The target is a thioredoxin family protein from Sutterella.

Target sequence: MSDSRAILELTRRIASGSPVFLFFSGSWCGACRAMKPLFLSAAKNHSARAEFAVADIEEATYLAADCGVSSLPAIVFFKGGEDVDMLAGRFAAGELEAFITRMLA

Starting minibinder sequence: RKEKIAFLILEALLVLFKKAGPEEAFEFLKALGFKSLEKAKEFLKENLPDNEEARKEAEEVLDKIGEELDEIKKKNQ

Backbone model:
Amino acid sequence: MSDSRAILELTRRIASGSPVFLFFSGSWCGACRAMKPLFLSAAKNHSARAEFAVADIEEATYLAADCGVSSLPAIVFFKGGEDVDMLAGRFAAGELEAFITRMLA
Amino acid sequence: RKEKIAFLILEALLVLFKKAGPEEAFEFLKALGFKSLEKAKEFLKENLPDNEEARKEAEEVLDKIGEELDEIKKKNQ
């Protein structure tokens, strides 16, 4: 069950134009389970500079499709209320760090 | 341009209404600054793209939220 406070916070952050990394996940996705700890660890290290959130793809189908998400997991970066770029599939911790650094530069 | 925001709001409404009910869905809209269900409906109609299914779903969920809120008010007098 999605937390209504988390949903509101995510919506407000994206709507305000704040930088947001959104990790799209699915319940059957083994790669998502493997990559999620890396995402959450990076969120801790970068929380002062951006919002990090996880979305269930089944609860965000329209948004994911509009962002061009075609495979899971996918991390979409939002800024100014628009999707900017994406990191999709399996990734190493260094790849995730490079993506975050590039998006926030 | 508010297309992504409109999709995000629609999907949040669908989740909140299904899992938490019409009162929580309406509180979400009020927290975002919508003064009424009608204002939220206008916003979604204007800002969803050429996606007939999404626009129809937005209208239907907001109508259902309103109907259930009215039923709650009738129960409370």

All structures and binding effects described here, however plausible, are computed predictions rather than measurements.

## Ile5→Val

Ile5, in the binder's first helix, rests against the target's Ala15. What happens when Ile5→Val removes one carbon?

The variant scores above the starting design and becomes the parent for further mutations. Val5 touches both Ile14 and Ala15 of the target, so the smaller side chain may settle better against this helix.

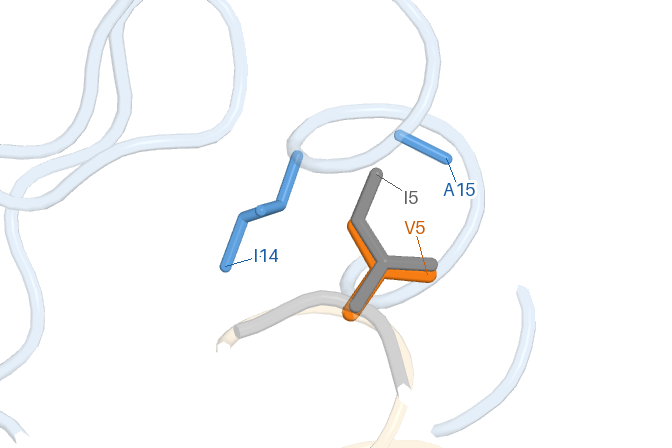
Ile5→Val beside target Ile14 and Ala15, with the old side chain gray, the new one orange and target residues blue. These views use one predicted model apiece and draw its polar contacts as dashes; some don't hold up in repeat predictions, and the text doesn't count them.

## Ala12→Met

The binder's Ala12 only grazes target Ile7. How does the much longer side chain of Ala12→Met fare?

The modelled interface deteriorates sharply. Met12 reaches target Met1 and Ile7, and binder Glu11 gains a hydrogen bond to the backbone of target Ala60. These gains do not explain the result, though crowding is possible. The parent keeps alanine.

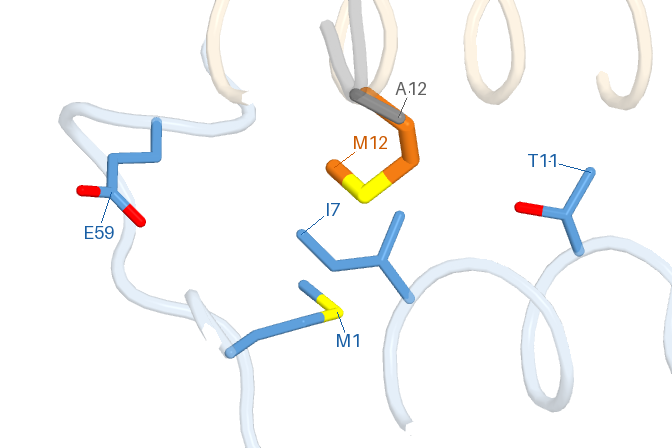
Ala12→Met with target Met1, Ile7, Thr11 and Glu59.

## Glu24→Leu

In the binder's second helix, Glu24 lies against target Ser4 and hydrogen-bonds to it. Does the nonpolar replacement Glu24→Leu matter?

The score is essentially unchanged, and Glu24 stays. Leucine keeps the contact without the hydrogen bond, suggesting that this bond contributes little.

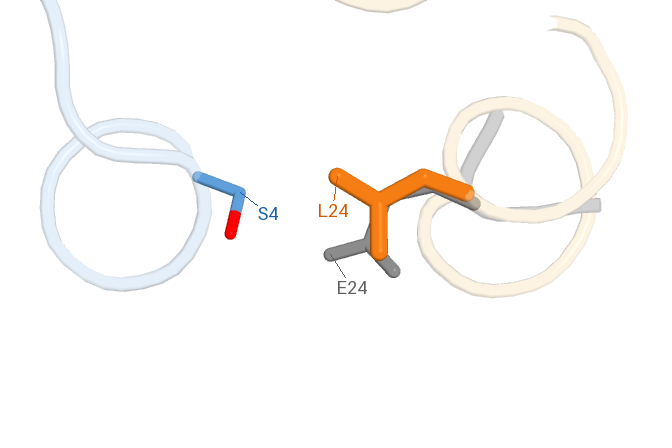
Glu24→Leu next to target Ser4.

## Lys4→Glu

Binder Lys4 lies among target Leu63, Asp66, Cys67, Phe78 and Asp83, forming salt bridges with Asp66, Glu82 and Asp83. What does reversing its charge with Lys4→Glu do?

This variant is predicted to bind far more weakly and is dropped. Glu4 cannot be placed reliably, so its contacts are unknown, but repulsion from the acidic cluster is a likely cause.

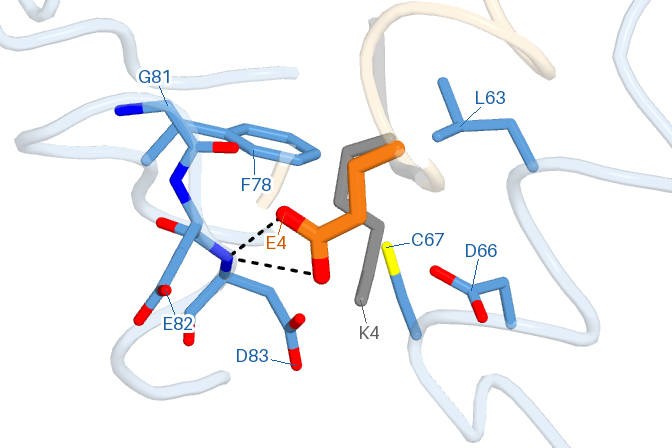
Lys4→Glu with target residues including Asp66, Glu82 and Asp83.

## Lys19→Leu

Farther along the binder's first helix, Lys19 forms a salt bridge with target Glu59. What follows when Lys19→Leu makes this position hydrophobic?

The variant scores below the parent, which stands. Leu19 merely brushes target Ser2, probably too little to replace the lost charge pair.

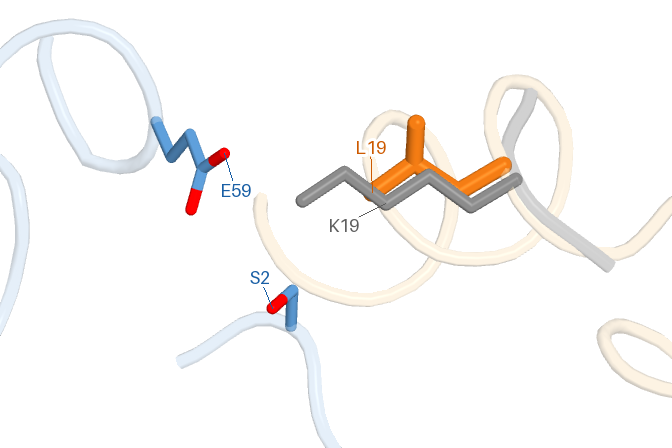
Lys19→Leu near target Ser2 and Glu59.

## Lys19→Arg

The mutation Lys19→Arg offers target Glu59 a guanidinium group in place of lysine's amine. Does the kind of positive group count?

The two designs score about level, so lysine remains. Arg19 makes the same salt bridge, which, together with the leucine result, suggests that charge matters more here than exact shape.

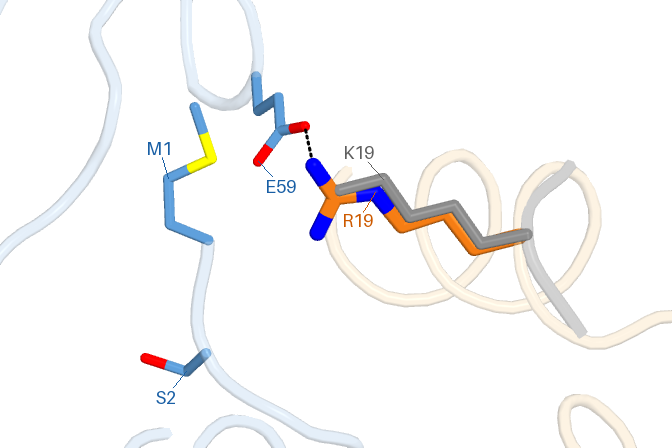
Lys19→Arg with target Met1, Ser2 and Glu59.

## Phe28→Met

From the binder's second helix, Phe28 covers target Ile7, Leu8 and Thr11. How does a flexible hydrophobic chain compare in Phe28→Met?

The mutation is computed to be strongly unfavorable and is discarded. Met28 makes only glancing contact with target Leu8, and binder Glu24 loses its hydrogen bond to target Ser4. The broad ring apparently fills a space that methionine cannot.

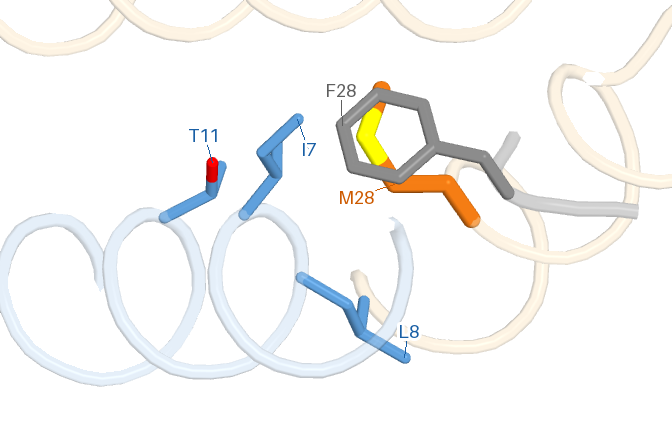
Phe28→Met facing target Ile7, Leu8 and Thr11.

## Lys4→Ser

Binder Lys4 touches target Leu63, Cys67 and Phe78 while pairing with the nearby acids. What is the effect of a small, neutral residue, as in Lys4→Ser?

The variant scores far below the parent, so Lys4 stays. Ser4 hydrogen-bonds to target Asp66 and Asp83, but the salt bridges and packing vanish. Among other shifts, a hydrogen bond from binder Glu11 moves from the backbone of target Leu63 to that of Ala60. Both replacements at position 4 point to a need for positive charge, probably with length as well.

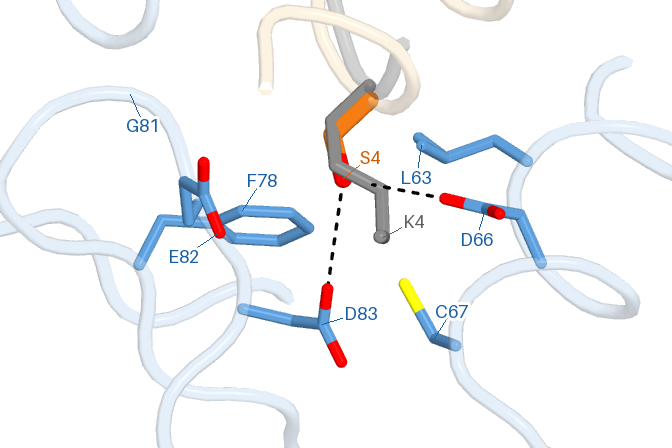
Lys4→Ser amid target residues including Leu63, Asp66 and Asp83.

## Glu57→Trp

Glu57, in the binder's fourth helix, touches target Tyr62 and hydrogen-bonds to it. What does a large aromatic side chain bring in Glu57→Trp?

Predicted binding hardly moves, and the parent is retained. Trp57 finds no stable partner, binder Leu10 and Ala54 lose contact with target Tyr62, and binder Val5 leaves target Ile14. The hydrogen bond from position 57 seems dispensable.

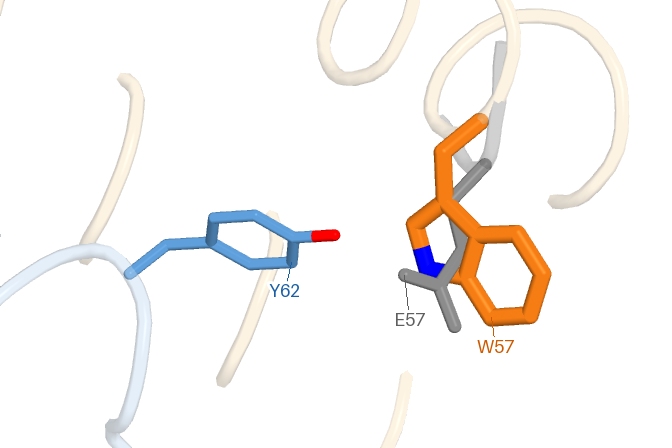
Glu57→Trp beside target Tyr62.

## Ala31→Ser

Binder Ala31 sits against target Leu8, while its backbone hydrogen-bonds to target Arg12. Does the hydroxyl added by Ala31→Ser make a difference?

By the score, the variant is markedly inferior, and it is set aside. Ser31 keeps both interactions, so the contacts offer no explanation. Burying a polar group beside leucine may carry a cost.

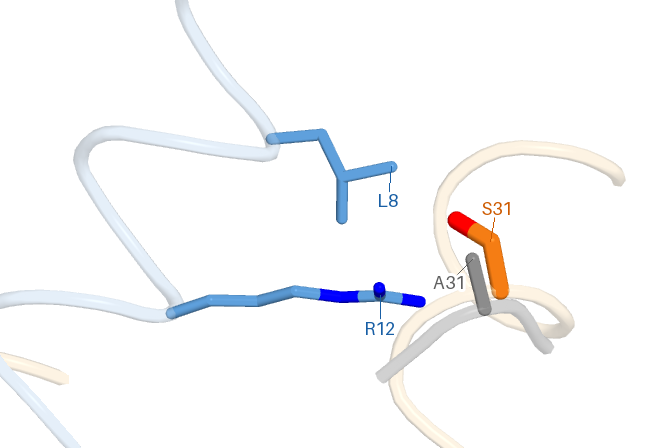
Ala31→Ser with target Leu8 and Arg12.

## Val15→Ala

Val15, in the binder's first helix, leans on target Glu59. What comes of trimming it with Val15→Ala?

Much weaker binding is predicted, so valine is kept. Ala15 has no lasting contact with the target, which suggests that valine's branches are needed to span the gap.

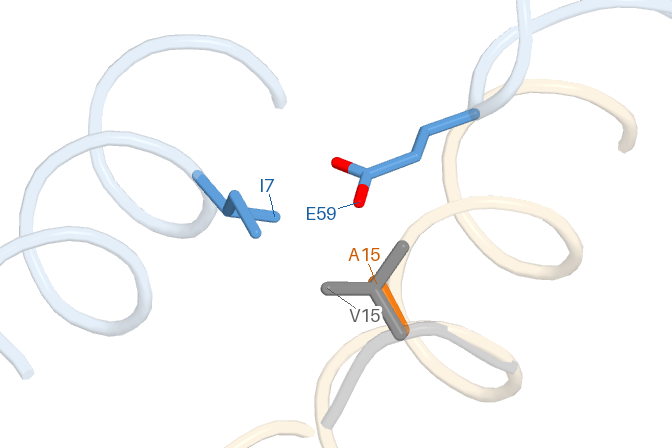
Val15→Ala near target Ile7 and Glu59.

## Glu11→Asp

Binder Glu11 touches target Glu59, Ala60 and Tyr62, and hydrogen-bonds to the backbone of Thr61, Tyr62 and Leu63. How does the shorter acid of Glu11→Asp compare?

The modelled interface improves greatly, and this variant becomes the parent. Asp11 keeps those hydrogen bonds but no longer presses on target Glu59. Binder Leu8 now reaches target Leu63, and binder Leu14 meets target Tyr62. A carboxylate suits the exposed backbone NH groups at the start of a helix, and the shorter one may cap this target helix while drawing its neighbors closer.

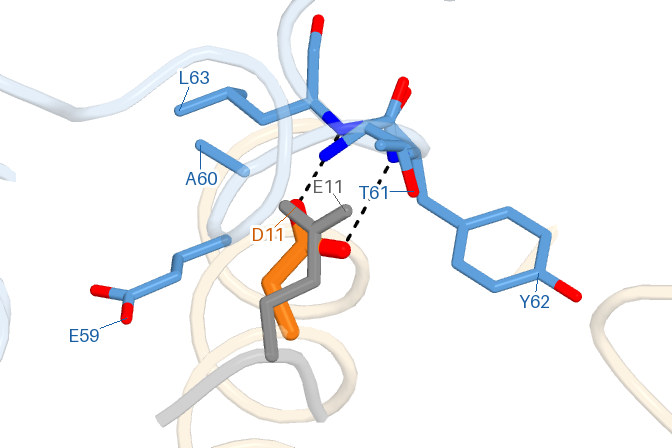
Glu11→Asp alongside target Glu59 through Leu63.

## Leu10→Ala

Leu10 is one of several binder residues around target Tyr62. What happens when Leu10→Ala cuts it back to a methyl group?

The mutation is computed to be roughly neutral and is not adopted. Ala10 makes no consistent target contact, and binder Phe28 loses target Thr11. Binder Glu53 now meets the tyrosine, however, which may compensate.

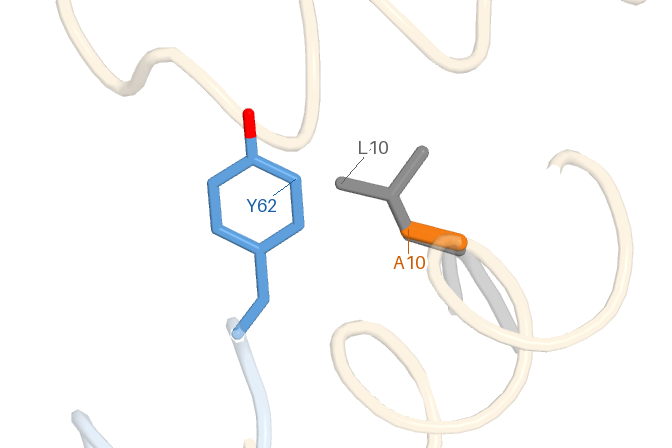
Leu10→Ala next to target Tyr62.

## Phe28→Glu

The binder's Phe28 ring spans target Ile7, Leu8 and Thr11. How does this patch respond to the charge introduced by Phe28→Glu?

The variant falls far below the parent in score and goes no further. Glu28 touches only target Leu8, and nearby packing rearranges, with binder Leu16 losing target Ile7 as binder Ala12 gains it. As with methionine, lost coverage is the likely problem, perhaps compounded by charge against a largely nonpolar surface.

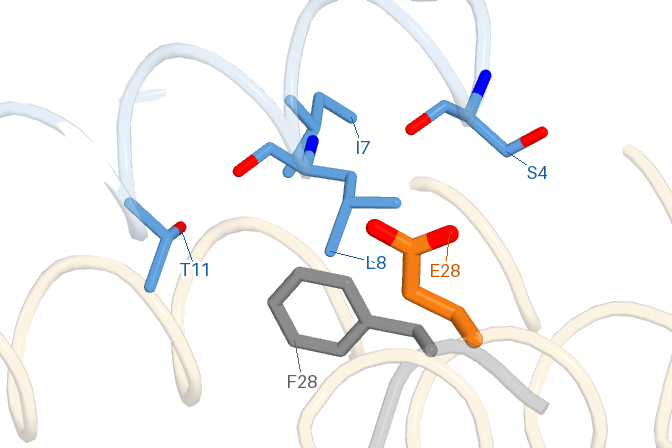
Phe28→Glu with target Ser4, Ile7, Leu8 and Thr11.

## Asp11→His

Binder Asp11 contacts target Ala60 and Tyr62 and accepts hydrogen bonds from the backbone of Thr61 through Leu63. What does an imidazole ring do there in Asp11→His?

The modelled interface deteriorates severely, leaving Asp11 in place. His11 lies against target Ile7, Glu59 and Ala60 with none of those hydrogen bonds, and binder Lys4 and Leu8 lose some packing. The site appears to call for a compact acceptor.

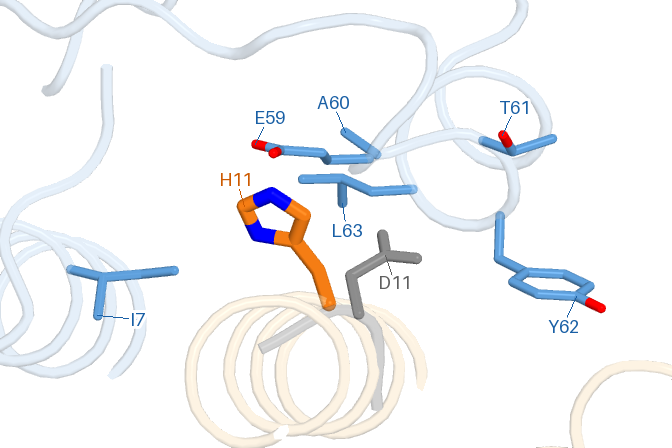
Asp11→His with target Ile7 and Glu59 through Leu63.

## Leu10→Ile

Binder Leu10 rests on target Tyr62. Does moving its branch point with Leu10→Ile change anything?

The variant is neither superior nor inferior by the score, so leucine stays. Ile10 still touches the tyrosine, and given the alanine result, this position looks tolerant.

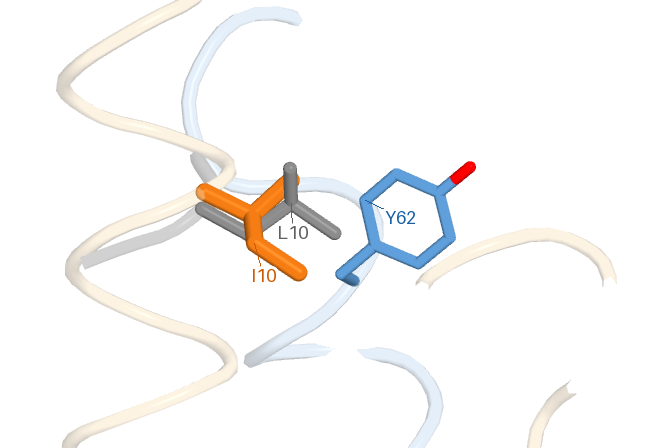
Leu10→Ile beside target Tyr62.

## Leu8→Val

The binder's Leu8 nestles among target Leu10, Thr11, Ile14 and Leu63. What results from shortening it with Leu8→Val?

Binding is predicted to be about as tight as before, and the parent is unchanged. Val8 retains only target Thr11 and Leu63. The contacts do not show why the loss costs so little, though the remaining packing may suffice.

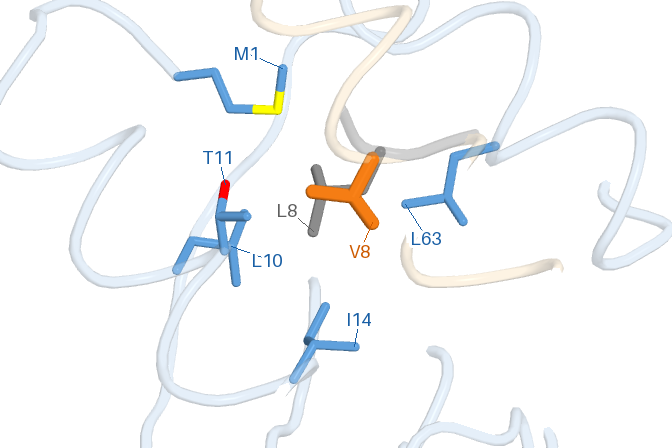
Leu8→Val among target Met1, Leu10, Thr11, Ile14 and Leu63.

## What the predictions favor

The best design carries Ile5→Val and Glu11→Asp. It scores far above the start, and its interface is modelled with confidence.

Final sequence: RKEKVAFLILDALLVLFKKAGPEEAFEFLKALGFKSLEKAKEFLKENLPDNEEARKEAEEVLDKIGEELDEIKKKNQ

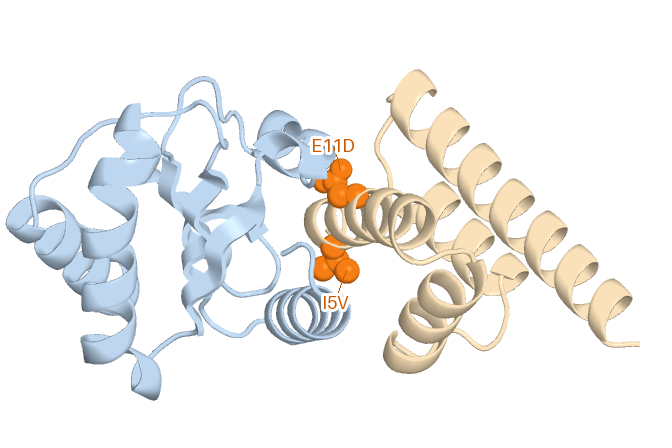
The final complex, with the target pale blue, the binder pale orange, and binder Val5 and Asp11 as orange spheres.

The predictions favor three anchors on the binder. Position 11 wants a short acid to meet the backbone of target Thr61 through Leu63. Position 4 wants a long, positive side chain for the acidic patch around target Asp66 and Asp83. Position 28 wants a broad hydrophobic ring over target Ile7, Leu8 and Thr11.

Around these, the models prefer valine at binder positions 5 and 15, alanine at 12 and 31, and lysine or arginine at 19 to pair with target Glu59. Binder positions 8, 10, 24 and 57 tolerate the replacements tried. The changes to avoid are removing the positive charge at 4 or 19, giving up the acid at 11 or the ring at 28, adding bulk at 12, shrinking 15, and placing a hydroxyl at 31.